# Mutations in a minibinder against a RimJ/RimL family N-acetyltransferase

The surface this binder covers, on a bacterial RimJ/RimL family protein N-acetyltransferase, spans helices, strands and loops and mixes arginines with acidic and aromatic side chains. All structures here are computed rather than measured, so every effect on binding is a prediction.

Target sequence: MIEIKLITPDEVEAYWQLRLEALQDSPEAFGATYEDSVVTPLETVRGRIQLRDDNFILGAYTEEGELVGMVGFRREDGTKVRHKGFIWGMFVSARARQQGVGRKMLQRLLERVDGVEGLDQVTLMVVTSNEQARKLYLSLGFEVFGLERHALKYKGVYYDEELMVYWLNRR

Starting binder, 78 residues: SPLTNAEYAELARQGRLRAEDVEAMRGRFSDGELLRLAEQYAAARGAPDASAFIRQLRRRHGDWSSLEILLEVVKQFQ

All mutations are in the binder. Each trial is compared with the working design, the best sequence up to that point.

## Trial 1: arginine 59 to serine

The mutation is predicted to reduce affinity. Arg59, in binder helix 4, forms a salt bridge with the target's Glu76 and rests against its Phe86. Serine only grazes Phe86 and Met125, and the lost charge pair probably matters in this setting.

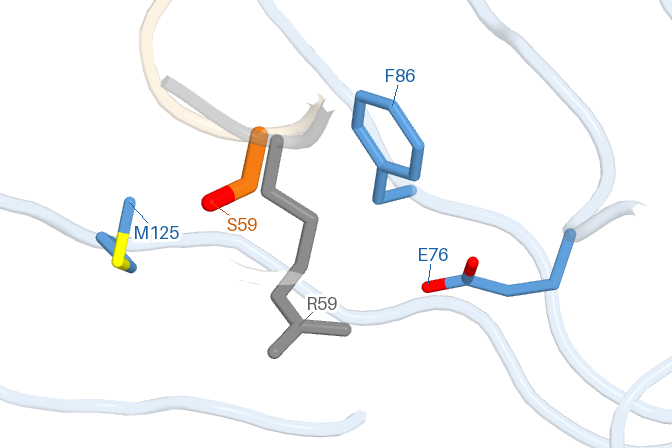
Arginine 59 to serine near Glu76, Phe86 and Met125, with the old side chain gray, the new one orange and target residues blue. Only one of the repeated predictions is pictured each time, with dashes for its possible hydrogen bonds; the discussion ignores those that don't recur across predictions.

## Trial 2: leucine 35 to valine, arginine 58 to tyrosine, glutamate 68 to lysine

Predicted binding strength shrinks sharply, and no reliable complex emerges. In the working design, Leu35 (helix 3), Arg58 (helix 4) and Glu68 (helix 5) contact the target's Asp77, Arg74 and Glu76, and Arg48, respectively. Lysine could repel Arg48, although no single mutation can be blamed.

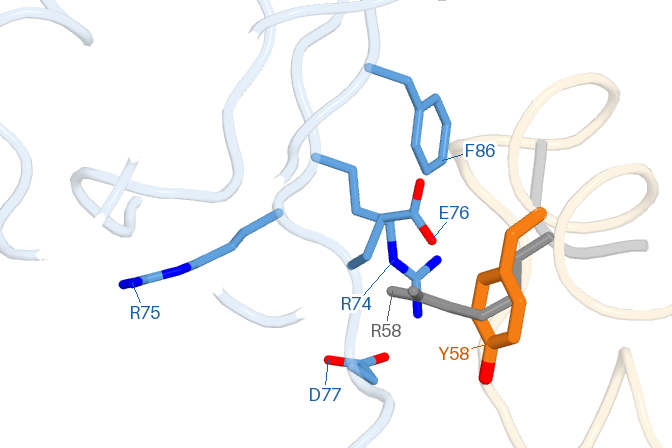
Arginine 58 to tyrosine near target Arg74, Glu76 and Phe86.

## Trial 3: arginine 55 to lysine

This variant is expected to bind worse. Arg55, in helix 4, lies against the target's Val81. Lysine gives up that contact and approaches the target's Lys84, a likely source of repulsion. Binder Arg58 also stops packing against target Arg74.

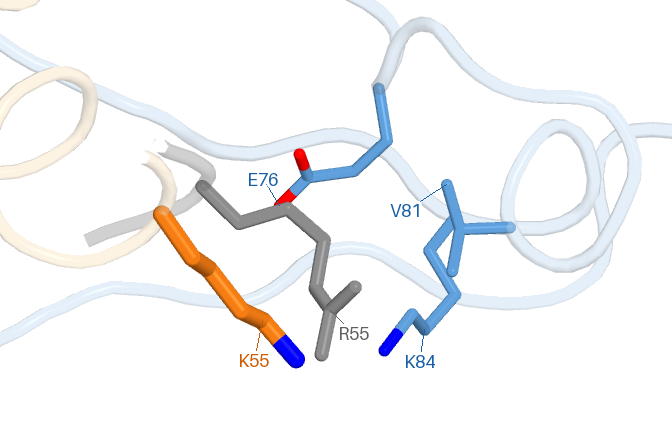
Arginine 55 to lysine near target Glu76, Val81 and Lys84.

## Trial 4: aspartate 63 to tryptophan

The mutation greatly weakens the modeled interaction, leaving the binder's placement uncertain. Asp63, in the loop between helices 4 and 5, bridges the target's Arg19 and Arg48 and sits against its Trp88. Tryptophan cannot pair with those charges and may be too bulky.

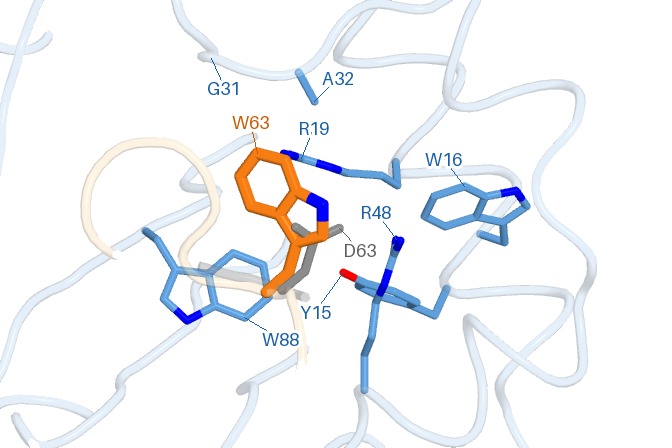
Aspartate 63 to tryptophan near target Arg19, Arg48 and Trp88.

## Trial 5: aspartate 63 to glycine

The modeled interface is plausibly less stable. Glycine only brushes the target's Arg48, Arg74 and Trp88. Both Asp63 salt bridges vanish, as does the one from binder Arg58 to target Glu76. The milder penalty suggests that losing the charge is costly and that tryptophan's bulk adds to the cost.

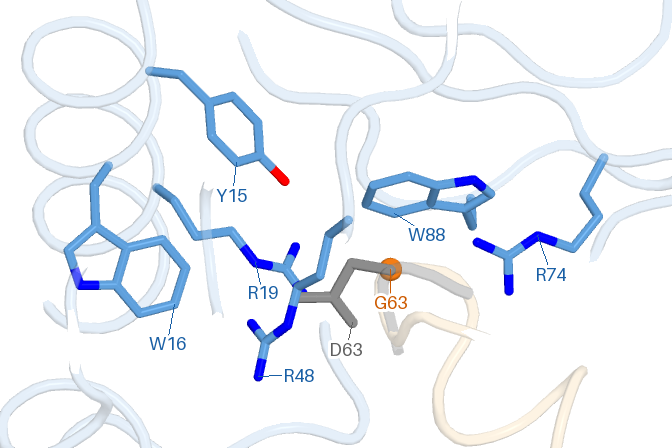
Aspartate 63 to glycine near target Arg19, Arg48, Arg74 and Trp88.

## Trial 6: glycine 62 to isoleucine

Predicted binding is severely impaired, with no dependable arrangement of the chains. The backbone of loop residue Gly62 hydrogen-bonds to the target's Arg74 and Trp88. A branched side chain may crowd this close approach or disfavor the required turn.

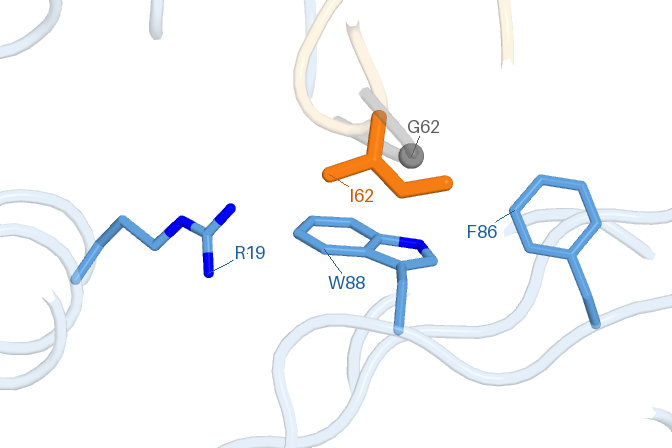
Glycine 62 to isoleucine near target Arg19, Phe86 and Trp88.

## Trial 7: leucine 35 to phenylalanine, arginine 59 to tyrosine, glutamate 68 to leucine

Together, these mutations are predicted to reduce affinity. Tyr59 lies across the target's Phe86, Thr123, Leu124 and Met125 and hydrogen-bonds to Thr123, while binder Arg55 gains a bridge to target Glu148. However, position 59 loses its bridge to Glu76, Leu68 cannot pair with Arg48, and Phe35 leaves Asp77.

In the binder loop, Asp63 loses target Arg48 and Gly62 loses target Trp88. The new packing apparently cannot repay these polar losses.

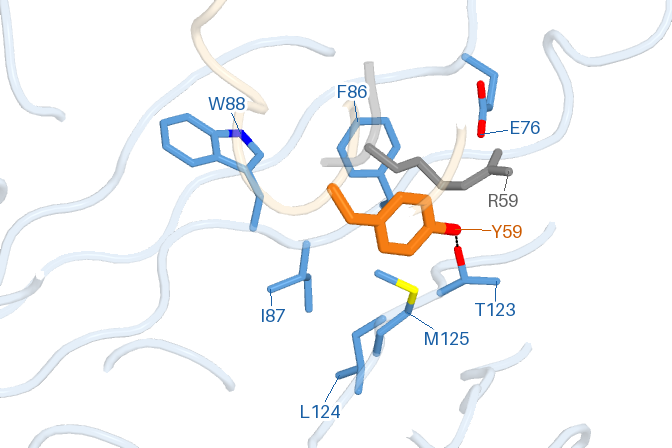
Arginine 59 to tyrosine near target Phe86, Thr123, Leu124 and Met125.

## Trial 8: arginine 55 to tyrosine, arginine 59 to tyrosine, aspartate 63 to glycine, glutamate 68 to aspartate

Computed binding strength falls steeply, and the model cannot place the binder with confidence. Gly63 is already unfavorable alone. The larger drop may reflect losing two helix 4 arginines while shortening the acid that reaches the target's Arg48.

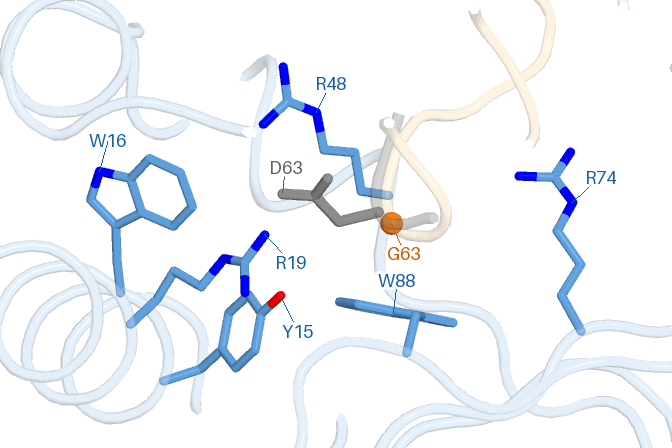
Aspartate 63 to glycine near target Arg19, Arg48 and Trp88.

## Trial 9: arginine 58 to glutamine, aspartate 63 to tryptophan, glutamate 68 to asparagine

The variant is expected to bind far worse, and its docking is unresolved. Both acids facing the target's Arg48 are gone. Since Trp63 alone has a similar effect, little can be learned about the other two mutations.

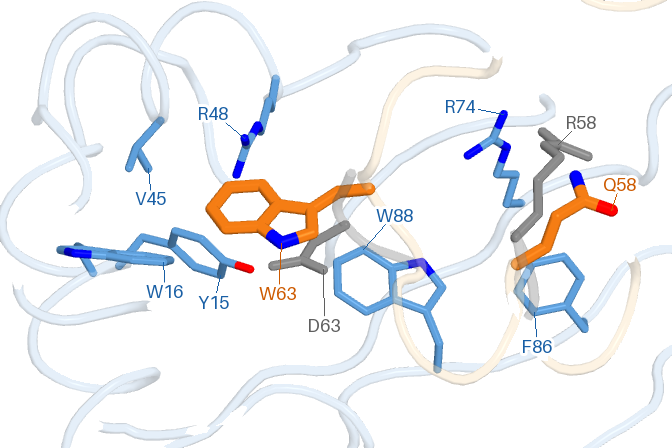
Aspartate 63 to tryptophan and arginine 58 to glutamine near target Arg48, Arg74, Phe86 and Trp88.

## Trial 10: leucine 35 to lysine, aspartate 63 to asparagine, glutamate 68 to tryptophan

This combination greatly weakens the predicted interaction and yields no trustworthy complex. Asparagine keeps aspartate's size without its charge, and Trp68 removes the other acid paired with the target's Arg48. That fits a need for negative charge, though the effects are not separated.

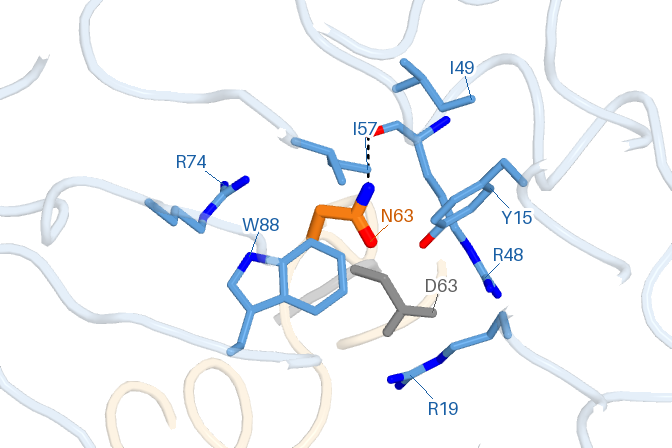
Aspartate 63 to asparagine near target Arg19, Arg48 and Trp88.

## Trial 11: arginine 59 to tryptophan, aspartate 63 to arginine, glutamate 68 to glutamine

The modeled interface is plausibly much less stable, with no clear binding orientation. All three original side chains form salt bridges, and Arg63 would bring positive charge toward the target's Arg19 and Arg48.

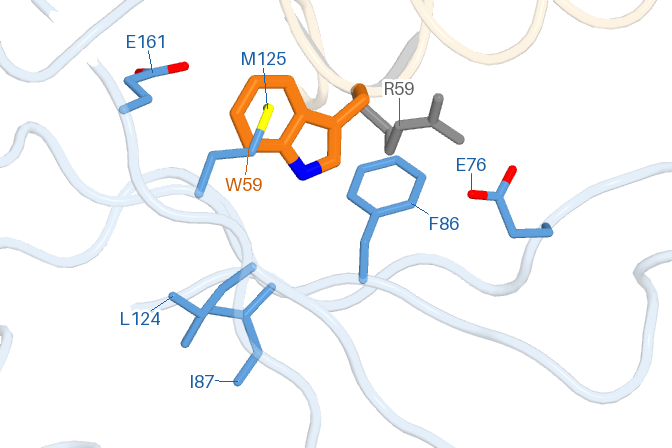
Arginine 59 to tryptophan, laid onto the earlier design's pose, near target Glu76, Phe86 and Met125.

## Trial 12: arginine 58 to valine

Predicted binding is improved, and this becomes the working design. Arg58 bridges the target's Glu76 but sits beside its positively charged Arg74. Valine keeps the packing against Arg74, adds contact with Phe86 and presumably relieves repulsion.

Binder Arg55 now pairs with target Glu76, despite nearing Lys84, and binder Ser66 hydrogen-bonds to target Arg74. Asp63 loses its packing against Arg48 but keeps both salt bridges.

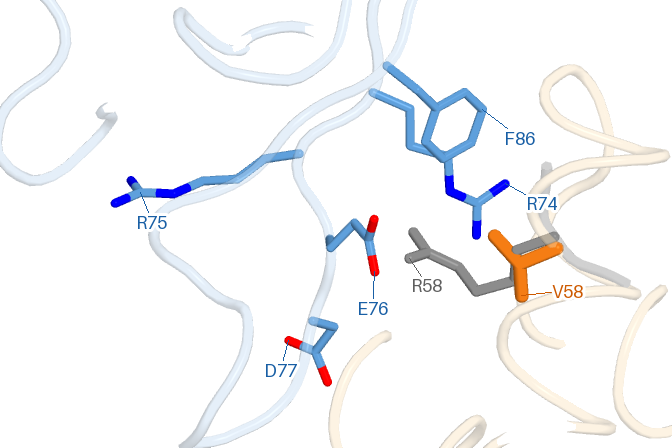
Arginine 58 to valine near target Arg74, Glu76 and Phe86.

## Trial 13: arginine 55 to tyrosine, arginine 59 to alanine, aspartate 63 to serine, glutamate 68 to glutamine

The set is predicted to reduce affinity drastically, and no convincing complex forms. It removes the side chains that bridge the target's Glu76, Arg19 and Arg48, along with Arg59's packing against target Phe86. The combined loss is a likely cause.

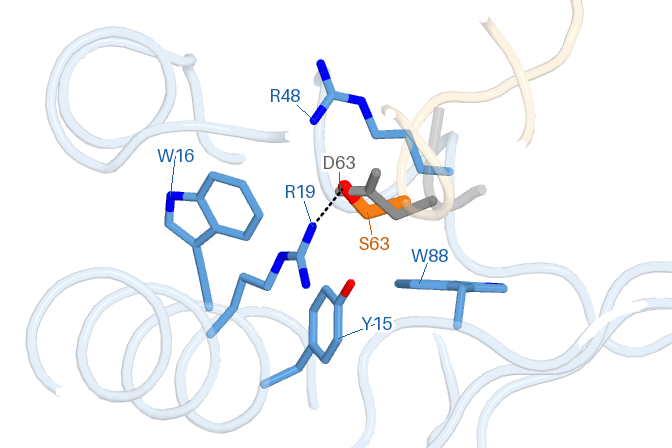
Aspartate 63 to serine near target Arg19, Arg48 and Trp88.

## Trial 14: leucine 57 to isoleucine

Predicted binding strength persists at about the same level. Neither side chain makes lasting contact with the target from this helix 4 position, and the working design keeps leucine.

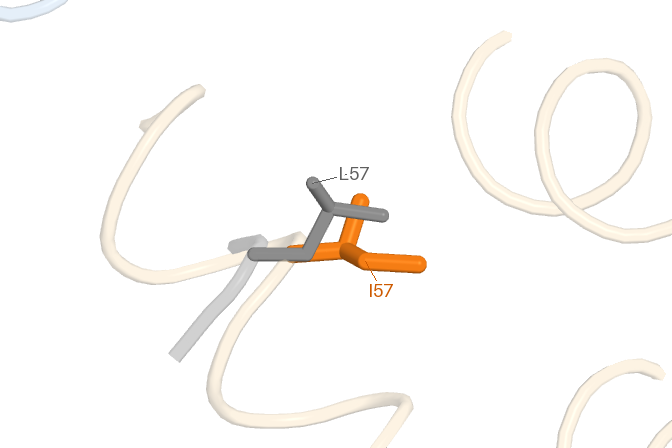
Leucine 57 to isoleucine, with no target residue close enough to be drawn.

## Trial 15: alanine 9 to lysine, leucine 35 to isoleucine, arginine 59 to serine, serine 65 to threonine

This variant is expected to bind better, and all four mutations carry forward. Loop residue Thr65 settles against the target's Arg48, which serine only skims. Ile35 preserves contact with target Asp77, while Lys9, in helix 1, has no steady target contact. Binder Asp31 comes near the like-charged Asp77.

Ser59 again only grazes target Phe86 and Met125. It may cost less than in trial 1 because Arg55 has replaced Arg59 as the partner of target Glu76. The gain cannot be assigned to one mutation.

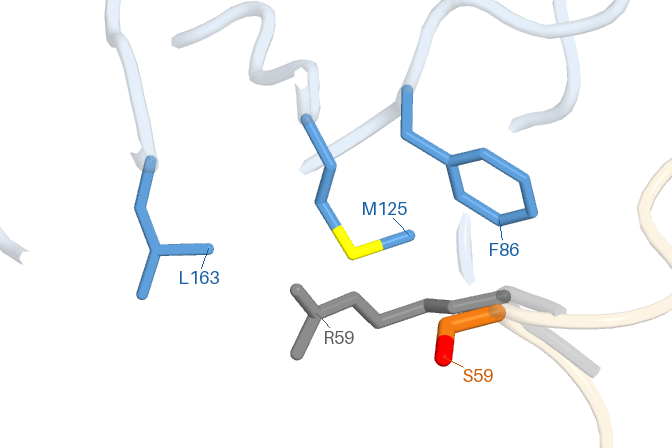
Arginine 59 to serine near target Phe86, Met125 and Leu163.

## Trial 16: valine 58 to phenylalanine, threonine 65 to tryptophan, glutamate 68 to histidine, isoleucine 69 to aspartate

These mutations greatly weaken the computed interaction, leaving the binding geometry in doubt. Large rings replace compact side chains against the target's Arg74, Phe86 and Arg48, and Glu68's negative charge is lost. Asp69 puts a charge in helix 5 where isoleucine just reaches target Arg74. Any of these could contribute.

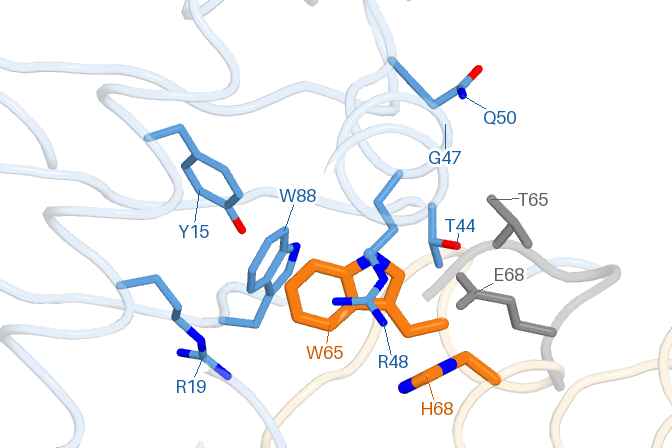
Threonine 65 to tryptophan and glutamate 68 to histidine near target Thr44, Gly47 and Arg48.

## Trial 17: leucine 57 to isoleucine, serine 66 to asparagine, phenylalanine 77 to leucine

The modeled interface is plausibly more stable, and all three mutations are kept. Asn66, in helix 5, retains serine's hydrogen bond to the target's Arg74 and adds one to its Asp77, as suits an amide that both accepts and donates. Binder positions 57 and 77 have no steady target contact before or after. Asn66 is the likeliest contributor but is not tested alone.

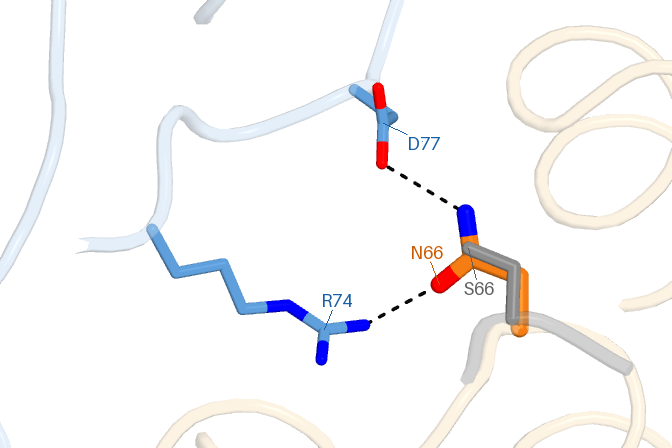
Serine 66 to asparagine near target Arg74 and Asp77.

## The final design and the target's preferences

The design from trial 17 is the best overall. It is predicted to bind far better than the start, through a confidently modeled interface.

Final binder: SPLTNAEYKELARQGRLRAEDVEAMRGRFSDGELIRLAEQYAAARGAPDASAFIRQIVSRHGDWTNLEILLEVVKQLQ

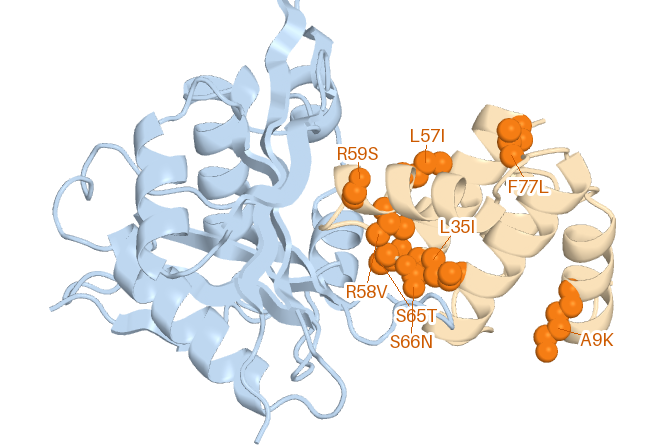
The final complex, with the target pale blue, the binder pale orange and side chains that differ from the start as orange spheres.

The predictions favor a binder loop with glycine at 62, whose backbone bonds to the target's Arg74 and Trp88, and aspartate at 63, which bridges Arg19 and Arg48. With less direct evidence, they also favor glutamate at 68 and threonine at 65 against Arg48, and asparagine at 66 between Arg74 and Asp77.

On helix 4, they favor arginine at 55, which reaches the target's Glu76 and Val81, and a compact nonpolar residue at 58 against Arg74 and Phe86. Position 59 appears to tolerate serine once Glu76 has another partner. Binder Arg60 bridges target Glu148 and Glu161, binder Asp31 bridges target Arg52, and binder Trp64 contacts target Arg48 and Arg74, but none is tested by mutation.

The predictions argue against bulk at 62 or 63, against removing the acids that face the target's arginines, and against positive charge beside its Arg74.